Q: The target is an ArsR family transcriptional regulator: METFPTPTGDEVLQMLAALGNPHRMRIVAALSEGRNYVSRLAREIGMSRPLLHMHLQRLEAAGLVTGTLELSEGGKAMKYFEVTPFVLHLTPETVADAARTLTDQDESKNETASTTKGAK

The starting nanobody, numbered sequentially along its chain, is: QVQLQESGGGLVQTGGSLRLSCKASGRTSSILLMAWSRQAPGKQREFVASIIVIDDSTYYSGSVKGRFTVSRDNAKETVYLQMNDLKPEDSAVYYCAAADRSRALIFHRNLDYWGRGTQVTVSS

A model of the two together, with the target as the first chain:
């Protein structure tokens, strides 16, 4: 049996960039305790709702969390987030394997790394 | 290459228990993680539980947390899924799956090796 899609080196890089922030690491930790809606999660973490929403968007774009819109009993729309199950297994070998599929290999691998888009 | 074979499926009444087994063979030393997924007729396959072979850390979907337990024996070739307090919505084909330790990023919906599946049916 074959599995699709296998994450590329670019997806590994995107995942690392998304997790490379203290706020986003704390958000993932909080959601690993259970799904939560934005306003409650913001209170629990001590973060403003606009800032939390921006971080959740970055996590969602990297596939780390999934958002679902639900109606409360009062008819108020609430967006719930939960962690998408994932594992990162980083060794020199797995990093080397992932690097083979980076899309900017021919142009400027070092230049792309030196621009450090993953910096906060 | 790794081969996975599930066993232990069957018919059980609501509230009952069942234990699934998954035996790995082949290059089993290359396995990083083993997992259980399930698929009911007309539904997408969903993640159930996983265990990382290095440290036996476990992860469960919300729908089974507290009722199901994944474990591994000392031989490290077999993974179990203990299913307690079974409900009709737990009826599905259950698949064993595994990820190779060469992968840097693993999503549980996209694993390297898959078994043939075993049917679990929970009657009212």
């Amino acid at each position: 049996m074959e599995t699709f899609p296998t994450p590329t080196g670019d997806e590994v890089l995107q995942m690392l960039a998304a997790l490379g922030n203290p706020h986003r690491m704390r958000i993932v930790a909080a959601l690993s305790e259970g799904r939560n809606y934005v306003s409650r999660l913001a209170r629990e973490i001590g973060m403003s709702r606009p800032l939390l929403h921006m971080h959740l968007q970055r996590l969602e774009a990297a596939g780390l969390v999934t958002g679902t819109l639900e109606l409360s009993e009062g008819g108020k729309a609430m967006k719930y987030f939960e962690v998408t199950p994932f594992v990162l297994h980083l060794t020199p070998e797995t990093v080397a394997d992932a690097a083979r599929t980076l899309t900017d290999q021919d142009e400027s691998k070092n230049e792309t790394a030196s621009t450090t888009k993953g910096a906060k | 290459q790794v081969q996975l074979q599930e066993s232990g499926g069957g018919l059980v009444q609501t509230g009952g228990s069942l234990r699934l087994s998954c035996k790995a063979s082949g290059r089993t030393s290359s396995i990083l993680l083993m997992a259980w997924s399930r698929q009911a007729p007309g539904k997408q396959r969903e993640f159930v539980a996983s265990i990382i072979v290095i440290d036996d850390s476990t992860y469960y979907s919300g729908s089974v947390k507290g009722r199901f337990t994944v474990s591994r024996d000392n031989a490290k070739e077999t993974v179990y899924l203990q299913m307690n307090d079974l409900k009709p919505e737990d009826s599905a084909v259950y698949y064993c799956a595994a990820a190779d330790r060469s992968r840097a990023l693993i999503f549980h919906r996209n694993l390297d090796y898959w078994g043939r599946g075993t049917q679990v049916t929970v009657s009212s």

A: Every structure and effect here is computed, and none is confirmed by experiment.

Q: The first round is R103P in the binder's CDR3, where Arg103 only grazes the target's Pro7, His89 and Thr94. What happens?

A: The modelled interaction gets much weaker, with no reliable placement of the binder. Proline restricts the backbone and lacks an amide hydrogen, so it may distort the loop. The starting design remains the reference, the best so far.

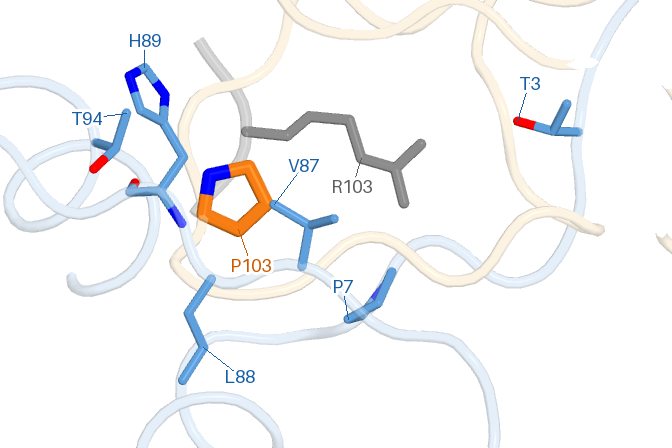
R103P overlaid on the earlier pose near Pro7, His89 and Thr94, with the old side chain gray, the new one orange and target residues blue. Each close-up shows one of several predicted models, with close polar atoms joined by dashes; the discussion ignores those that don't recur across predictions.

Q: What about L105F? This CDR3 leucine rests against the target's Pro7, Val12, Met15 and Leu88.

A: It is predicted to weaken binding, leaves the pose uncertain and is dropped. A rigid ring may fit this hydrophobic pocket less well than leucine.

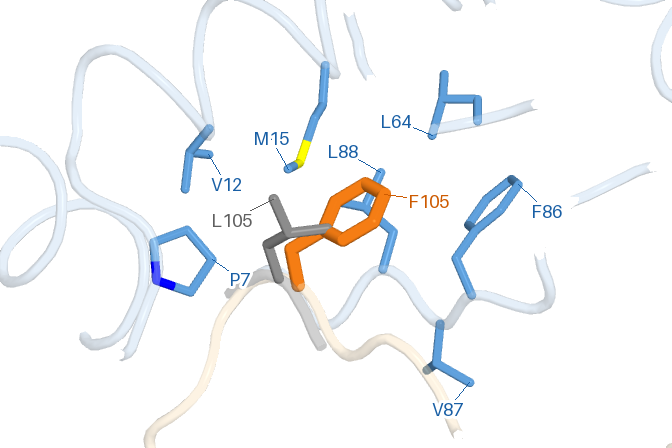
L105F among target Pro7, Val12, Met15 and Leu88.

Q: Leu111, also in CDR3, has no lasting contact with the target. What does L111Q do?

A: It is predicted to destabilize the complex, and no dependable pose emerges. Contacts do not explain this, though leucine might support the loop's own fold. Leu111 stays.

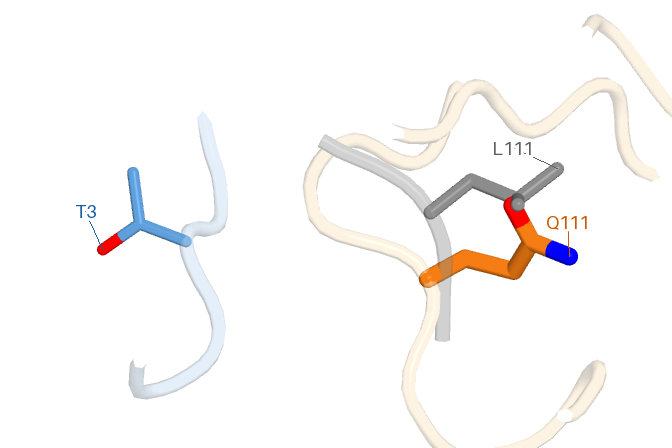
L111Q near target Thr3.

Q: CDR3's Phe107 lies against the target's Pro7, Met15 and Phe86. How does F107W fare?

A: This variant is predicted to bind more tightly and becomes the reference. Trp107 keeps the target's Met15 and Phe86, gives up Pro7 and reaches Gly63 and Thr84. The larger ring probably covers this patch more fully.

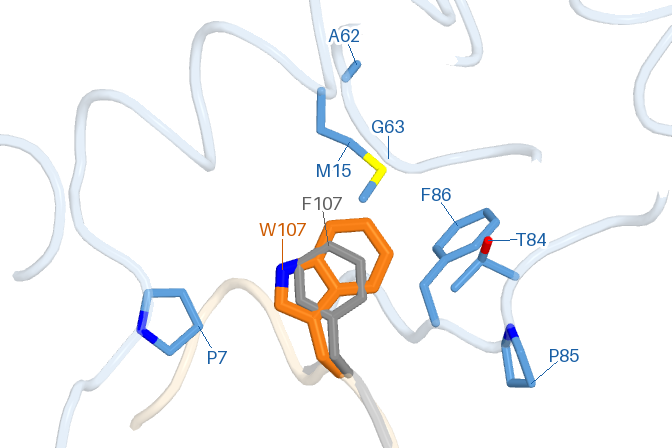
F107W with target Pro7, Met15, Gly63, Thr84 and Phe86.

Q: Next is L33R/S102D/R103L. CDR1's Leu33 brushes the target's Val87, while in CDR3 Ser102 skims Thr94 and Asp97, and Arg103 leans on Thr6. What is the result?

A: The variant is predicted to bind far more weakly, has no trustworthy pose and is discarded. Asp102 might repel the target's Asp97, and Arg33 would put charge beside nonpolar Val87, but the effects cannot be separated.

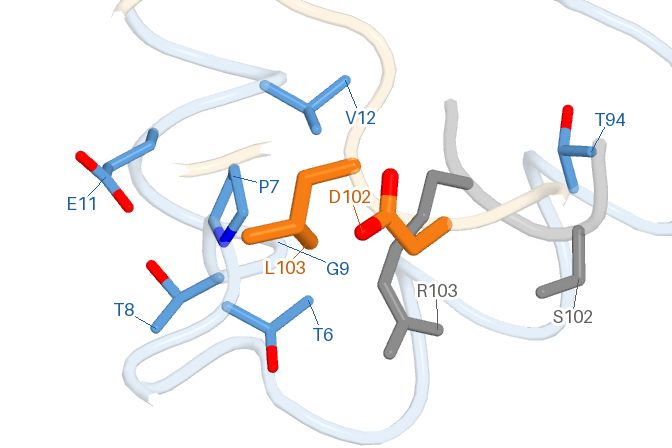
R103L and S102D overlaid on the earlier pose near target Thr6, Pro7 and Thr94.

Q: And I106T? CDR3's Ile106 touches the target's Val87, and their backbones share a hydrogen bond.

A: The modelled interaction gets much weaker, and the binder's position becomes uncertain. Threonine could make the same backbone bond, so its smaller, more polar side chain may be poorer at holding this stretch in place. Ile106 stays.

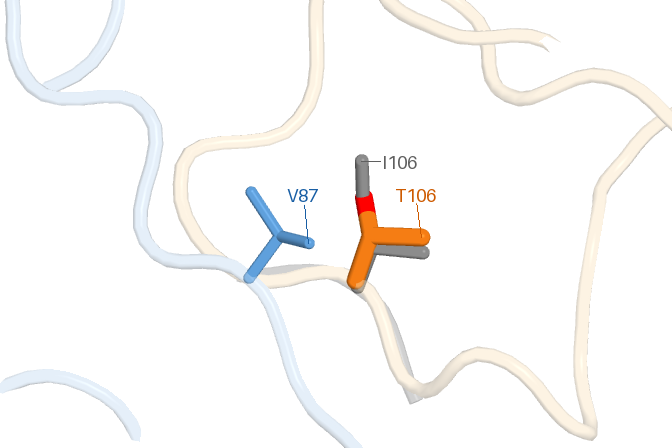
I106T beside target Val87.

Q: His108 in CDR3 hydrogen-bonds to the backbone of the target's Pro85 and sits against Pro85, Phe86 and Val87. What comes of H108L?

A: It is predicted to strengthen binding greatly and joins F107W in the reference. Leu108 touches the same residues, with a backbone-to-backbone hydrogen bond to Pro85, and the binder's Arg109 now meets Pro85 too. Leucine probably suits this nonpolar surface better and lets the backbones settle together.

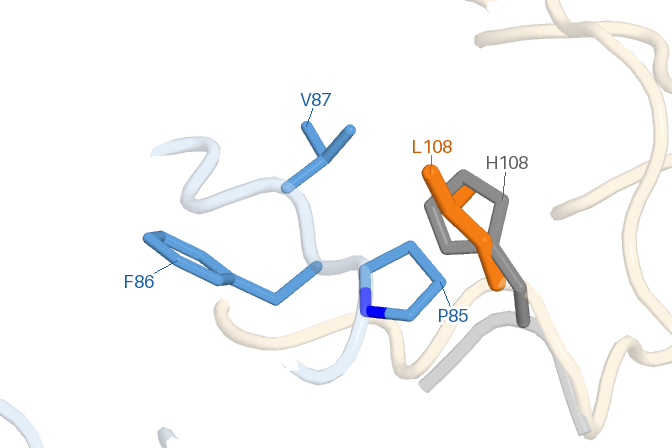
H108L against target Pro85, Phe86 and Val87.

Q: Leu108 now covers the target's Pro85, Phe86 and Val87. What does L108V do?

A: It is predicted to destabilize the complex severely, so leucine stays. Val108 keeps the backbone bond and touches the target's Pro85 and Phe86, but loses Val87. It seems too short to span the patch.

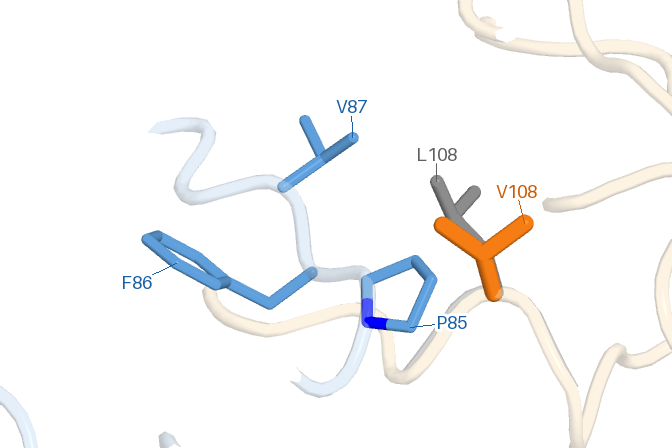
L108V beside target Pro85, Phe86 and Val87.

Q: CDR3's Asp112 makes no persistent target contact. What happens with D112S?

A: Predicted binding is essentially unchanged, as is the reference. Ser112 also stays clear of the target. Elsewhere, the binder's Arg103 gains a salt bridge to Asp97 and its Trp114 meets Met1, while its Ile106 stops packing against Val87, with no net benefit.

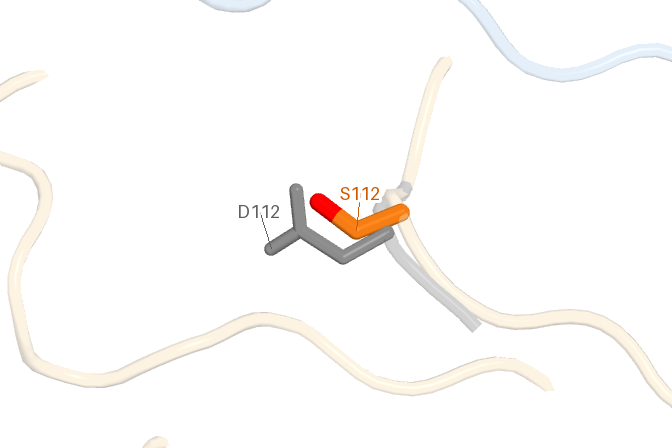
D112S, with no target residue close enough to be drawn.

Q: In the reference, the binder's Leu105 nestles among the target's Pro7, Glu11, Val12, Met15 and Leu88. How does L105M compare?

A: The variant is predicted to bind more weakly and is set aside. Met105 reaches the same residues, and the binder's Trp107 adds the target's Leu64, so the contacts do not explain the loss. Flexible methionine may fill the pocket less snugly.

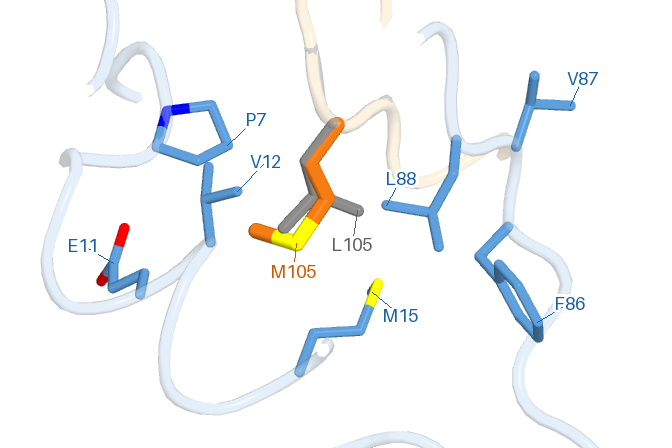
L105M among target Pro7, Glu11, Val12, Met15 and Leu88.

Q: Now Y59W/A104H/N110M. CDR2's Tyr59 rests on the target's Pro85. In CDR3, Ala104 touches Val12 and Thr94 and pairs backbones with His89, while Asn110 has no consistent contact. What is predicted?

A: The modelled interaction gets far weaker, with no convincing pose, and nothing is kept. Histidine may crowd the space alanine occupies, though either of the other mutations could be responsible.

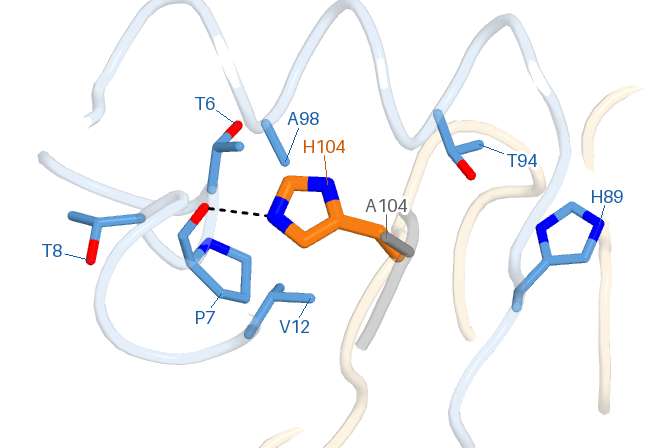
A104H near target Val12, His89 and Thr94.

Q: What about I52L/L108Y/D112F? CDR2's Ile52 touches the target's Val87, Leu108 lies along Pro85 to Val87 with its backbone bond, and Asp112 is off the interface.

A: The combination is predicted to weaken binding sharply, cannot be placed reliably and is dropped. Tyrosine may be too bulky for the leucine site, but this round cannot isolate it.

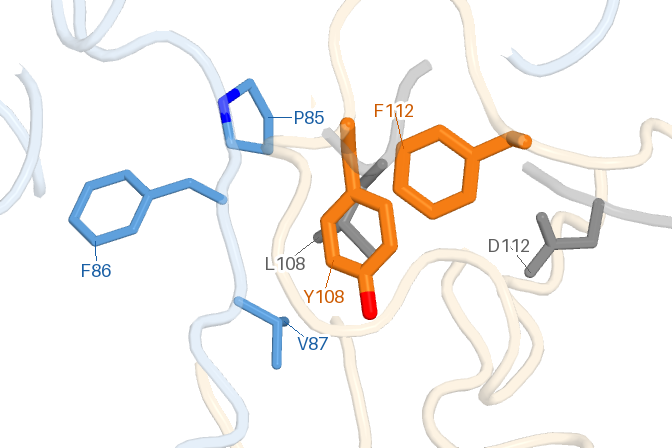
L108Y and D112F with target Pro85, Phe86 and Val87.

Q: The binder's Leu111 just grazes the target's Phe4 in the reference. What does L111R do?

A: It is predicted to destabilize the complex greatly, leaving the pose in doubt, so leucine stays. So faint a contact explains little. Since glutamine also fares poorly, CDR3 may need a hydrophobic residue here to hold its shape.

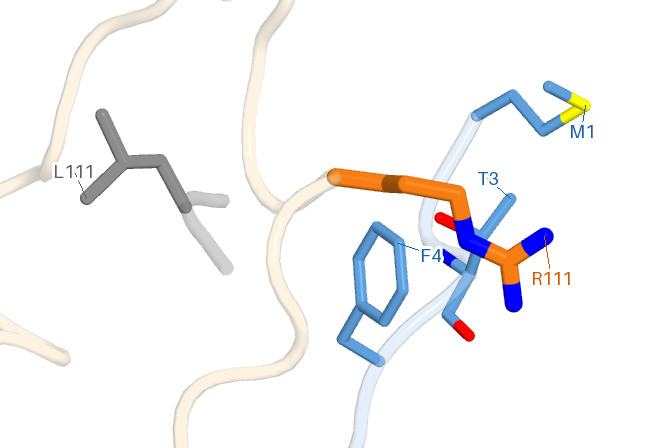
L111R overlaid on the earlier pose near target Met1, Thr3 and Phe4.

Q: And Y59L alone, where the CDR2 tyrosine meets the target's Pro85?

A: The modelled interaction stays about level, and the reference stands. Leu59 only brushes the target's Pro85 and Phe86, and the binder's Ala104 loses Val12. The tyrosine ring apparently contributes little.

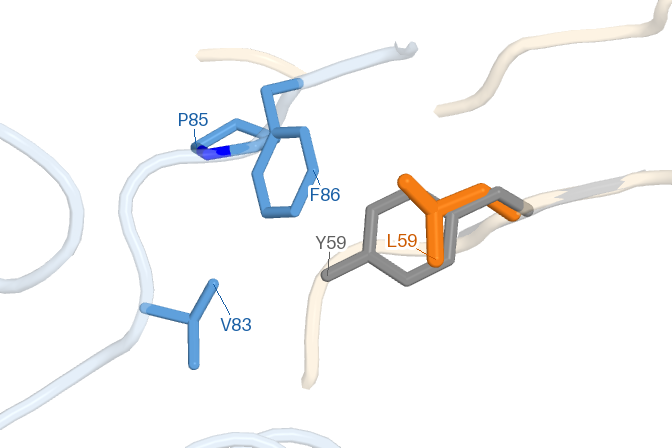
Y59L near target Val83, Pro85 and Phe86.

Q: CDR1's Leu33 sits against the target's Val87 in the reference. How does L33F do?

A: It is predicted to weaken binding and is not kept. Phe33 still touches Val87, but the binder's framework Phe47 and CDR3 Arg109 both lose the target's Pro85. The larger ring may nudge the binder away from there.

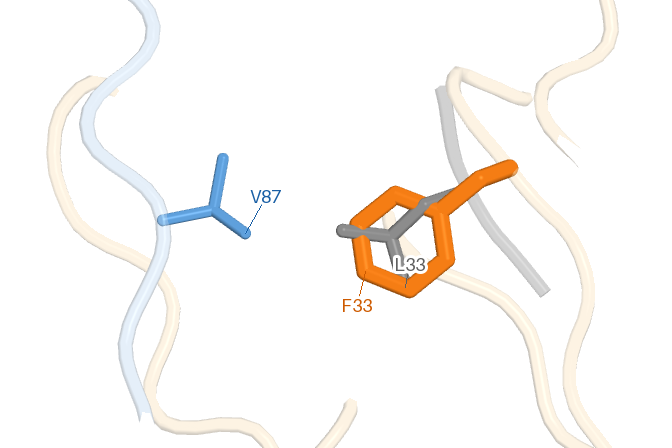
L33F beside target Val87.

Q: L105F returns, now alongside Trp107 and Leu108. The leucine it replaces contacts the target's Pro7, Glu11, Val12, Met15 and Leu88. What happens here?

A: The variant is predicted to bind much more weakly, so Leu105 remains. Phe105 keeps the target's Met15 and Leu88 but trades Pro7, Glu11 and Val12 for Leu64 and Phe86, and the binder's Trp107 also meets Leu64. The ring appears to swing aside, leaving part of the pocket unfilled.

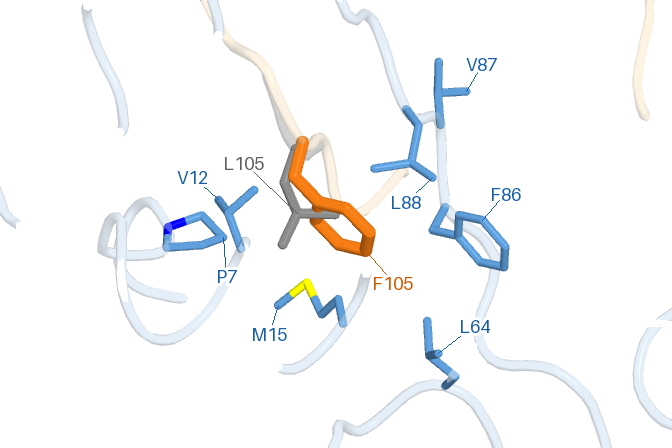
L105F with target Pro7, Val12, Met15, Leu64, Phe86 and Leu88.

Q: Next is S102R/R103L/D112S, all in CDR3. Ser102 lightly touches the target's Thr94 and Asp97, Arg103 leans on Thr6, and Asp112 has no regular partner. What is the outcome?

A: The modelled interaction gets stronger, and all three mutations enter the reference. Arg102 forms a salt bridge with the target's Asp97, although it also nears the like-charged Arg100. Leu103 keeps the Thr6 contact, and Ser112 remains off the interface. The salt bridge is a plausible cause, and D112S alone is neutral, but neither S102R nor R103L is tested separately.

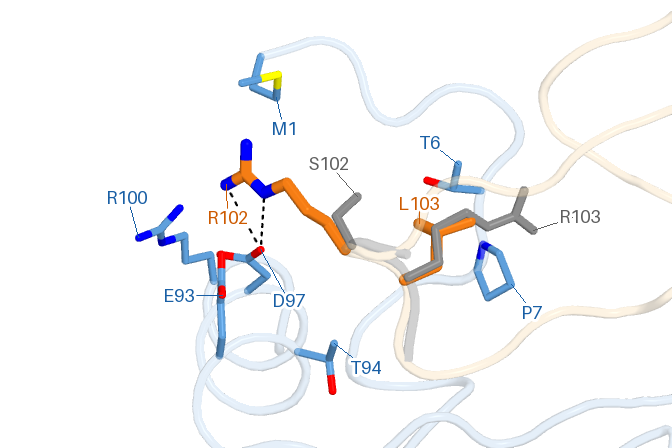
S102R and R103L near target Thr6, Thr94, Asp97 and Arg100.

Q: What about L108I? The binder's Leu108 still spans the target's Pro85 to Val87 and bonds to Pro85's backbone.

A: It is predicted to destabilize the complex, so leucine stays. Ile108 preserves those contacts, but the binder's Phe47 loses Pro85. Like valine, isoleucine branches next to the backbone, which may fit this surface less well.

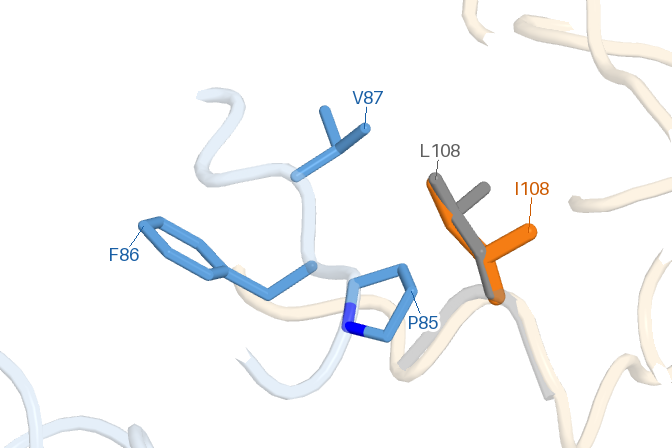
L108I against target Pro85, Phe86 and Val87.

Q: Which design is best overall?

A: The one carrying S102R/R103L/F107W/H108L/D112S. It is predicted to bind far more tightly than the start, with a confidently modelled interface.

Its sequence is: QVQLQESGGGLVQTGGSLRLSCKASGRTSSILLMAWSRQAPGKQREFVASIIVIDDSTYYSGSVKGRFTVSRDNAKETVYLQMNDLKPEDSAVYYCAAADRRLALIWLRNLSYWGRGTQVTVSS

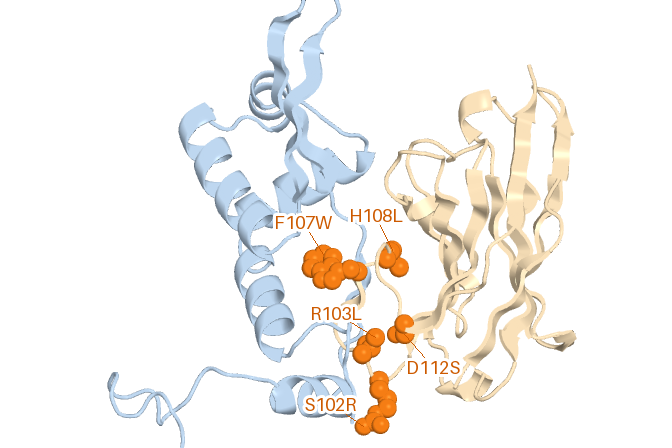
The final complex, with the target pale blue, the binder pale orange and side chains that differ from the start as orange spheres.

Q: What does this target want from a binder?

A: The predictions favor a largely hydrophobic CDR3 running along the target's Pro85 to His89, with backbone hydrogen bonds from Ala104 to His89, Ile106 to Val87 and Leu108 to Pro85. They favor leucine at 105 for the pocket around the target's Val12, Met15 and Leu88, a broad tryptophan at 107 against Met15 and Phe86, and leucine at 108 across Pro85 to Val87. Arginine at 102 facing the target's Asp97 and a small residue at 104 look suitable, though the evidence comes only from combined mutations. Around this core, the binder's Leu32, Leu33 and Phe47 rest on His89, Val87 and Pro85 respectively.

The predictions disfavor proline at binder position 103, phenylalanine at 33 or 105, methionine at 105, threonine at 106, valine or isoleucine at 108, and polar or charged replacements for Leu111, despite its scant contact. At 105 and 108, being hydrophobic is not enough, and the side chain's shape appears to decide the fit.